Engineer: The surface this nanobody covers is a patch of helix and adjoining loop on a DUF3168 domain-containing protein from Exiguobacterium.

The target sequence is: MNGILYELQVALLMRLKALVGVPVFDYVAKGTALPYVTIGEYTGVLFDAKDFDGLEPTVTLHAWSEAKGKAEAMKLLAKMEDALRDPLPLREGHSVIVQRPEFQTVLQEGTNITSYSGDVNTYHGVLRVRFKIIKGVI

The starting nanobody is: QVQLVETGGGLVQPGGSLRLSCTASGFTFSDYYMTWYRQAPGKQRELVAVISSDGSRTNYTDSVRGRFTISRDNTKNMVYLQMNSLKPEDTAVYYCNVEGGGSWGQGTQVTVSS

Backbone model:
């Protein structure tokens, strides 16, 4: 089962990097310029069908923006959701049988407190996607 | 087994055009996103273009956007790359691939020479 999450991450990186139009990371070095997208936390429940093993992970994806207002973050979320409309092909014989967005929002993460160099505003888009993945091709 | 055969490469002057074709077999073609990659001598293979399974969504690396067009014909199991306004920097071997696949064809050489 541990390999399923790794293969999901590989597939997510490939699809998002190809379609979203900004850098996509699973790790972000300090000082990396905005905007970008990150693949965040995985949560999951193992399930065991009579003839199959599987996992139902939920993946949290993040869009990060310093643009004024929410528009860039909202557009990035739309691109992320569109990129993930069609099921991901997974390596190692695993199959995605559910791929569904469950939740999305945009938050203002920075404060409006003026620093000596100007206002700092960071907008943070969140997209959570639920998967159901089984071993084997359907 | 997955088989990919690229054709349509050649020698062309800067500003010229070429149309690459890729014939795919060994998988359910209409279920998968398809990609074009290229590899110049001494460089890593890089993504050029991607097309969704039904053809409705495409994207391109910045250096080719507006000059190259990816398309597909799901009835013939073919993917295409129309390359216009070619530059010497586009000189490379071009490969198609299926999303999630690990197989590569022989590629087709594109040479843009002034």
């Amino acid at each position: 089962m541990n390999g399923i999450l790794y293969e999901l991450q590989v597939a997510l990186l490939m699809r998002l990097k190809a379609l979203v139009g900004v850098p996509v990371f699973d790790y972000v070095a300090k000082g990396t310029a905005l905007p970008y997208v990150t693949i965040g936390e995985y949560t999951g429940v193992l399930f065991d069908a009579k003839d199959f093993d599987g996992l139902e992970p939920t993946v949290t994806l993040h869009a990060w923006s310093e643009a004024k207002g929410k528009a860039e973050a909202m557009k990035l979320l739309a691109k992320m959701e569109d990129a993930l409309r069609d099921p991901l092909p997974l390596r190692e014989g695993h199959s995605v049988i559910v791929q569904r967005p469950e939740f999305q929002t945009v938050l203002q993460e920075g404060t409006n407190i003026t620093s000596y160099s100007g206002d700092v505003n960071t907008y943070h888009g969140v997209l959570r996607v639920r998967f159901k993945i089984i071993k084997g091709v359907i | 087994q997955v088989q990919l055969v690229e054709t349509g490469g050649g020698l062309v002057q800067p500003g010229g055009s070429l149309r690459l074709s890729c014939t795919a077999s060994g998988f359910t073609f209409s279920d998968y996103y398809m990609t074009w990659y290229r590899q110049a001598p001494g460089k890593q293979r890089e993504l050029v273009a991607v097309i969704s399974s039904d053809g409705s969504r495409t994207n391109y690396t910045d250096s080719v956007r507006g000059r190259f067009t990816i398309s597909r014909d799901n009835t013939k199991n073919m993917v295409y790359l129309q390359m216009n306004s070619l530059k010497p920097e586009d000189t490379a071997v071009y490969y198609c691939n299926v999303e999630g696949g690990g197989s590569w064809g022989q590629g087709t050489q594109v040479t843009v020479s002034s």

What does that patch offer?

Analyst: The target's helices contribute Arg15, Ala18, Leu19, Asp82 and Ala83, and its loops Gly21, Arg85, Asp86, Pro89 and Arg91. Numbering runs sequentially along each chain, with no antibody scheme. Every structure and effect on binding here comes from computation, not experiment.

Engineer: The binder's Arg57, in CDR2, forms salt bridges with target Asp82 and Asp86 and lies against the like-charged Arg85. What does R57S do to the strength of the complex?

Analyst: It weakens it in the prediction, and no reliable pose emerges. Serine is probably too short to cover this part of the target. The starting design remains the parent sequence, the best so far on which each candidate is built.

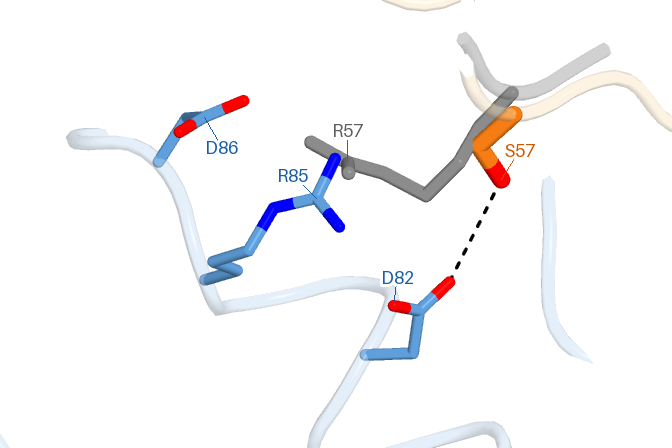
R57S beside target Asp82, Arg85 and Asp86, with the old side chain gray, the new one orange and target residues blue. Each close-up shows one of several predicted models, with close polar atoms joined by dashes; the discussion ignores those that don't recur across predictions.

Engineer: In CDR1, Tyr32 rests on target Pro89, while Tyr33 contacts Arg15 and Leu19 and hydrogen-bonds to Asp86. After Y32F and Y33V, together with R57Y at the salt-bridging arginine, does binding go down?

Analyst: Yes, predicted binding goes down sharply, with no dependable placement. Valine lacks Tyr33's ring and hydroxyl, which may matter, but the three substitutions cannot be separated.

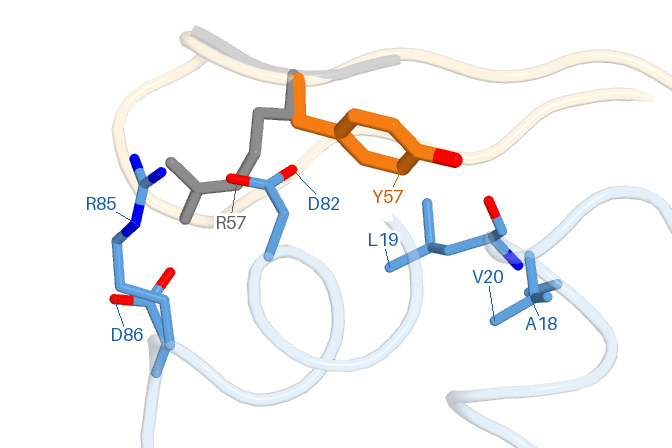
R57Y, laid onto the parent's pose, near target Leu19, Asp82, Arg85 and Asp86.

Engineer: Asp31 in CDR1 and Gly101 and Gly102 in CDR3 make no lasting target contact. Good or bad for binding: D31N, G101S and G102D?

Analyst: Good, by the prediction, and this candidate becomes the parent sequence. Asn31 and Ser101 still have no steady partner, and Asp102 only grazes target Arg91. Their opposite charges might help, but the contacts do not really explain the gain or single out a substitution.

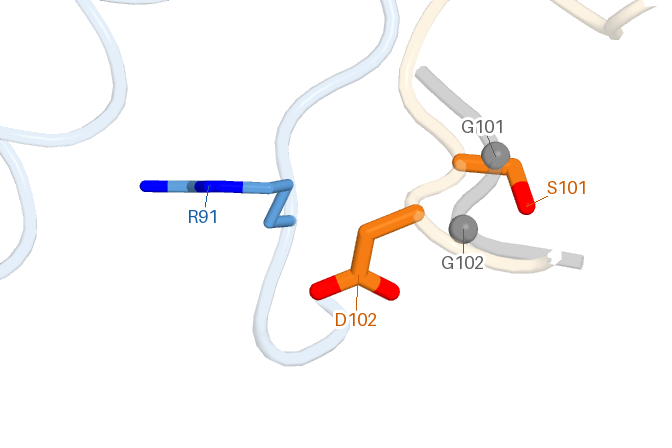
G102D and G101S with target Arg91.

Engineer: Asn59 in CDR2 hydrogen-bonds to the backbone of target Ala18 and touches Leu19. Assume N59K comes in with Y32R and Y33R, replacing the rings on Pro89 and on Arg15, Leu19 and Asp86. Is binding predicted to drop?

Analyst: Yes, it is predicted to drop steeply, and the pose is uncertain. Three added positive charges on a patch containing Arg15 and Arg85 may be unwelcome, as may the loss of both rings.

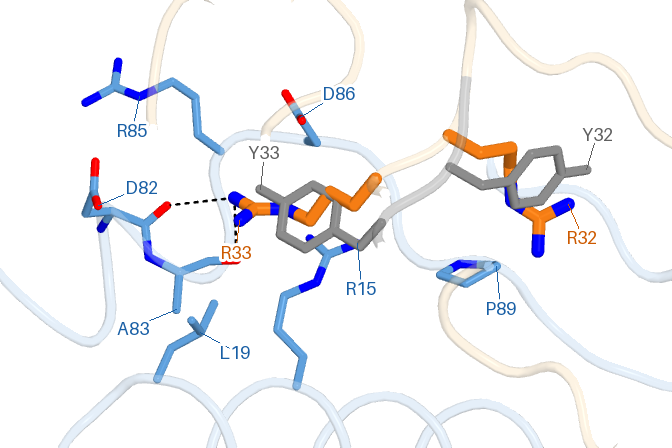
Y33R and Y32R with target Arg15, Leu19, Asp86 and Pro89.

Engineer: Glu99 in CDR3 forms a salt bridge with target Arg15 and lies against Pro89. Does E99Q cost us anything?

Analyst: Yes, much of the predicted binding is lost, along with any reliable pose. Glutamine is nearly the same size but neutral, so the charge pairing with Arg15 appears important.

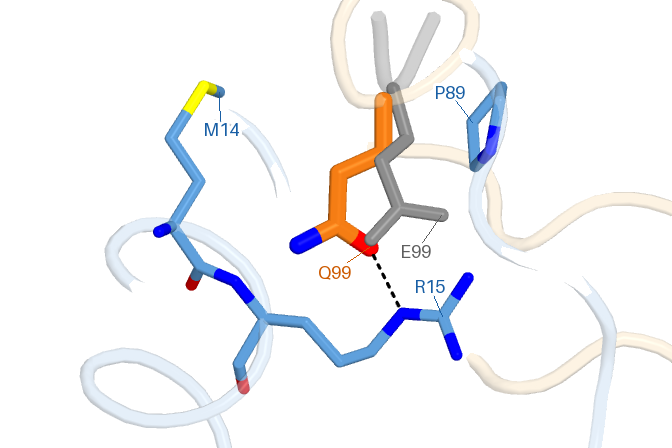
E99Q with target Met14, Arg15 and Pro89.

Engineer: What does E99D, at that same contact with Arg15 and Pro89, do to the strength of the complex?

Analyst: It greatly weakens the modelled complex, leaving no trustworthy contacts to read. Aspartate keeps the charge but is one methylene shorter, suggesting that the position needs reach as well.

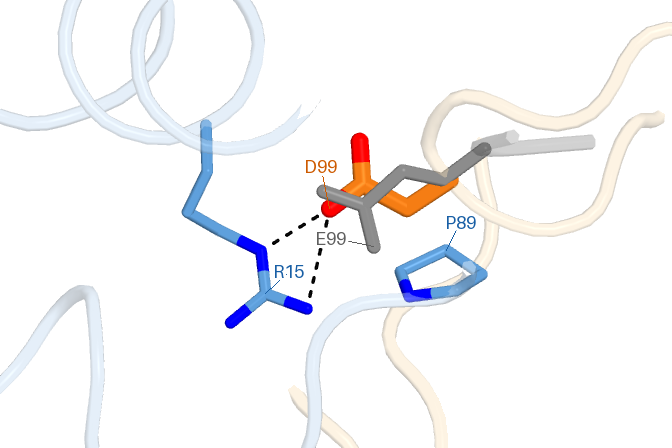
E99D with target Arg15 and Pro89.

Engineer: Next door in CDR3, Gly100 just brushes target Pro89 and Arg91. After G100S, does binding go down?

Analyst: Yes, computed binding falls a long way, without a settled pose. Such light contacts do not explain that. There may be no room for a side chain, or the loop may need backbone angles that favor glycine.

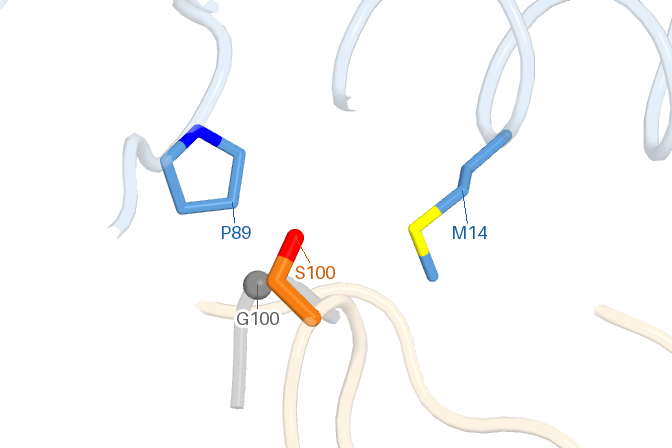
G100S with target Met14 and Pro89.

Engineer: Val50 and Asn59 in CDR2 both meet target Ala18 and Leu19, and Glu99 pairs with Arg15. Good or bad: V50I, N59L and E99Q?

Analyst: Very bad for predicted binding, and the nanobody cannot be placed with confidence. E99Q alone already causes a large loss, so this says little about the other two substitutions.

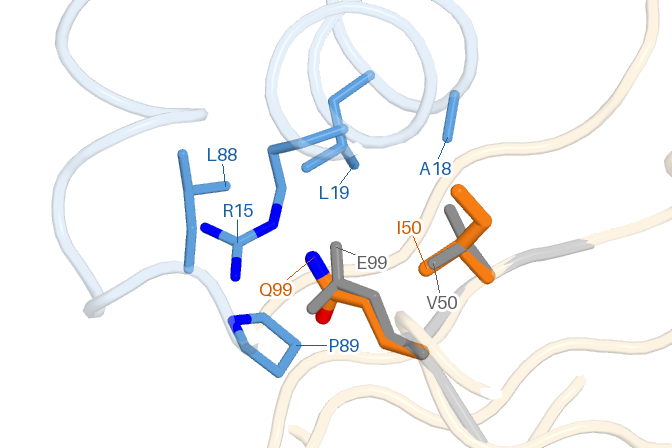
E99Q and V50I, laid onto the parent's pose, with target Arg15, Ala18, Leu19 and Pro89.

Engineer: In the current parent sequence, the binder's Arg57 lies against the positive target Arg85 without its original salt bridges. Suppose R57M is introduced. Is binding predicted to drop?

Analyst: No, it is predicted to rise, and R57M joins the parent sequence. Met57 nestles against target Asp82 and Arg85, and the binder's Asp54 gains a salt bridge with Arg85. Methionine plausibly removes the repulsion while keeping the long packing surface that serine lacks.

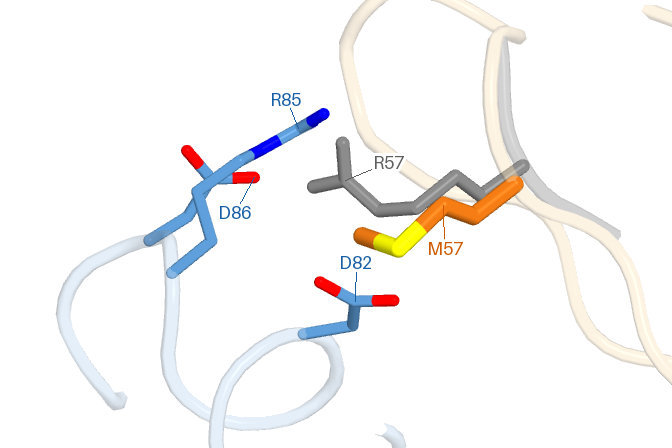
R57M with target Asp82, Arg85 and Asp86.

Engineer: In CDR2, Ser52 skims target Arg85 and Asp54 now pairs with it, while Gly100 in CDR3 still brushes Pro89 and Arg91. Do S52D, D54E and G100A together cost us anything?

Analyst: Yes, the predicted loss is large, with no clear pose. Replacing Gly100 is a suspect, given G100S, but crowding two acids near Arg85 could also disturb the salt bridge.

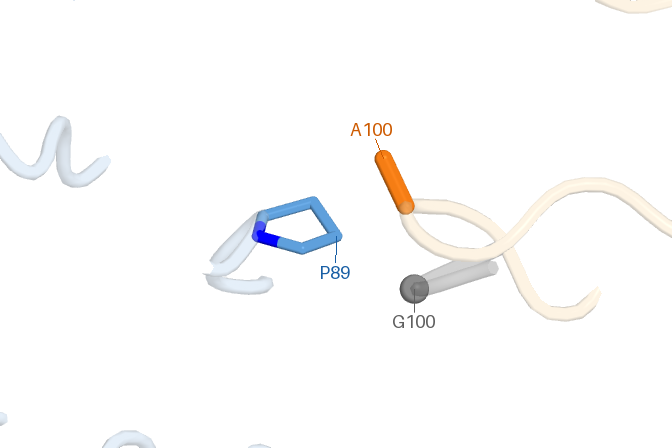
G100A, laid onto the parent's pose, with target Pro89.

Engineer: The binder's Tyr33 sits on Arg15, Leu19 and Asp86. In CDR2, Ser53 lightly touches target Asp86 and Ser56 hydrogen-bonds to Arg85. What do Y33H, S53P and S56W do to the complex?

Analyst: They weaken it severely in the prediction, and the nanobody adopts a different pose. His33 now meets target Ile97, while Pro53 and Trp56 find no steady partner. The original site seems unable to accommodate the combination, though no one substitution can be blamed.

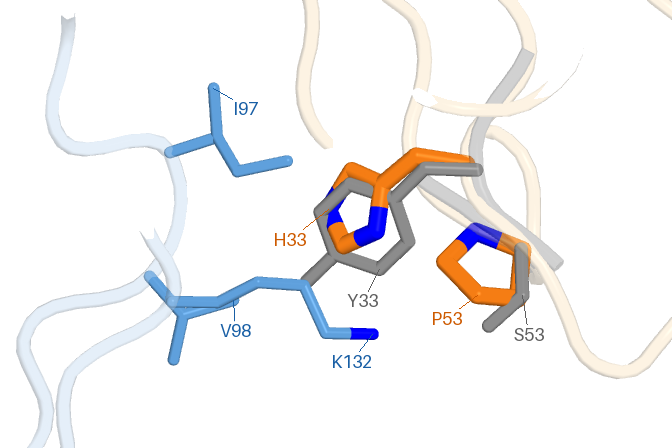
Y33H and S53P, with the parent laid onto the candidate's pose, near target Ile97, Val98 and Lys132.

Engineer: Back in the parent sequence, Tyr33 has its ring contacts and its hydrogen bond to target Asp86. With Y33P alone, does binding go down?

Analyst: Yes, predicted binding goes far down, and no convincing pose remains. Proline offers neither an aromatic surface nor a hydroxyl, and it may distort CDR1.

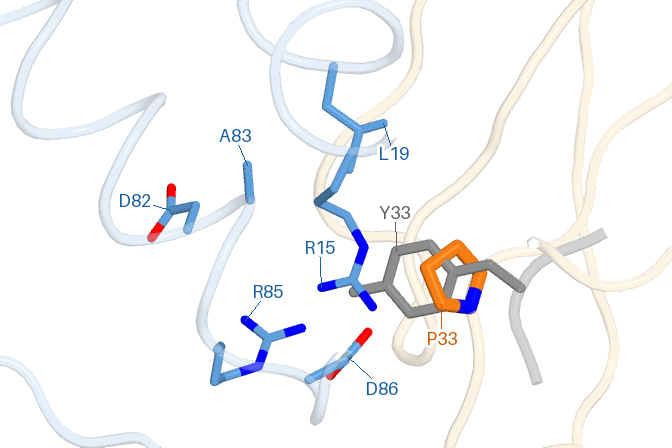
Y33P with target Arg15, Leu19 and Asp86.

Engineer: Good or bad for binding: Y33W, at the same contact with Arg15, Leu19 and Asp86?

Analyst: Bad, by a wide predicted margin. Trp33 still touches target Arg15 and hydrogen-bonds to Asp86, but it meets Ala83 in place of Leu19. The binder's Asn59 also gains a hydrogen bond to the Leu19 backbone. Those bonds apparently cannot make up for tyrosine's fit.

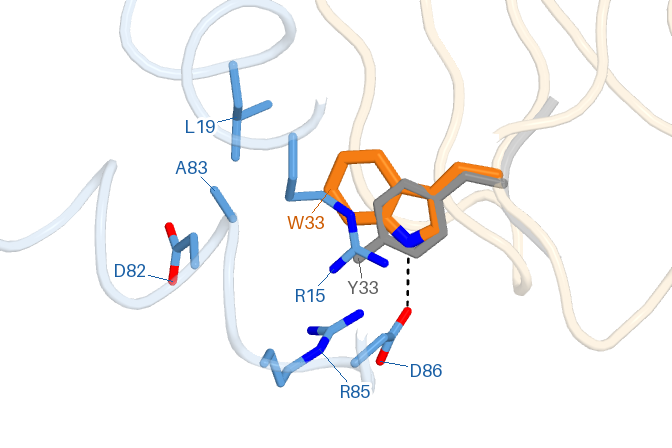
Y33W with target Arg15, Leu19, Ala83 and Asp86.

Engineer: Assume Y33S replaces that ring on Arg15, Leu19 and Asp86. Is binding predicted to drop?

Analyst: Yes, it is predicted to drop heavily. Ser33 keeps only a hydrogen bond to target Asp86. The binder's Ser53 gains hydrogen bonds to Asp86 and its Val98 reaches Pro89, but framework Leu47 and CDR2 Val50 leave target Ala18, and Asn59 loses its packing against Leu19. The tyrosine ring probably helps seat that whole side of the interface.

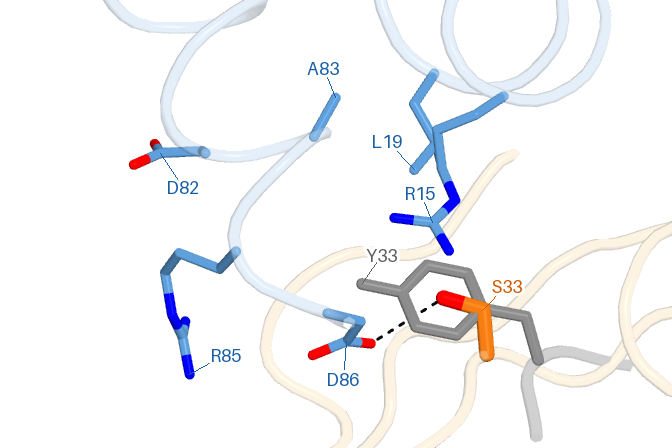
Y33S with target Arg15, Leu19 and Asp86.

Engineer: The binder's Val50 lies against target Ala18 and Leu19. Does V50A cost us anything?

Analyst: Yes, predicted binding is lost, though less than with the Tyr33 substitutions. Ala50 keeps Ala18 but no longer reaches Leu19, which likely leaves a gap in the hydrophobic packing. The parent sequence keeps valine.

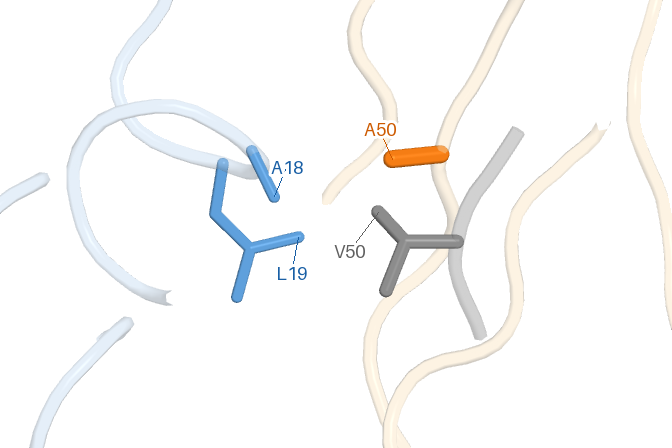
V50A with target Ala18 and Leu19.

Engineer: Which design is best overall?

Analyst: The one carrying D31N, R57M, G101S and G102D. Its predicted binding is far better than the starting design's, and its interface is modelled with moderate confidence.

Its sequence is: QVQLVETGGGLVQPGGSLRLSCTASGFTFSNYYMTWYRQAPGKQRELVAVISSDGSMTNYTDSVRGRFTISRDNTKNMVYLQMNSLKPEDTAVYYCNVEGSDSWGQGTQVTVSS

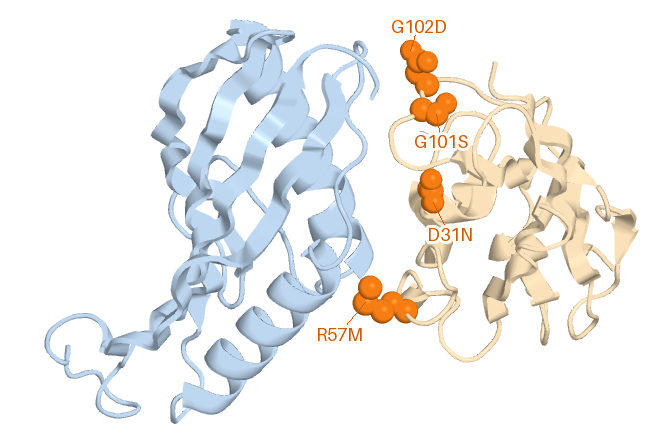
The whole final complex, with the target pale blue, the binder pale orange and side chains that differ from the start as orange spheres.

Engineer: What does this target want from a binder?

Analyst: The predictions favor tyrosine at binder position 33, spanning target Arg15 and Leu19 while hydrogen-bonding to Asp86, and glutamate at 99, with the charge and length to pair with Arg15. They favor glycine at 100 and valine over alanine at 50, covering target Ala18 and Leu19. Around target Arg85, they prefer a long, neutral methionine at 57, accompanied by Asp54's salt bridge and Ser56's hydrogen bond.

The binder's Tyr32, Leu47 and Asn59 complete the modelled interface, though none is varied alone, and Asn31, Ser101 and Asp102 are supported only as a group. The predictions argue against shrinking or enlarging Tyr33, neutralizing or shortening Glu99, adding a side chain at 100, and putting very small residues at 50 or 57.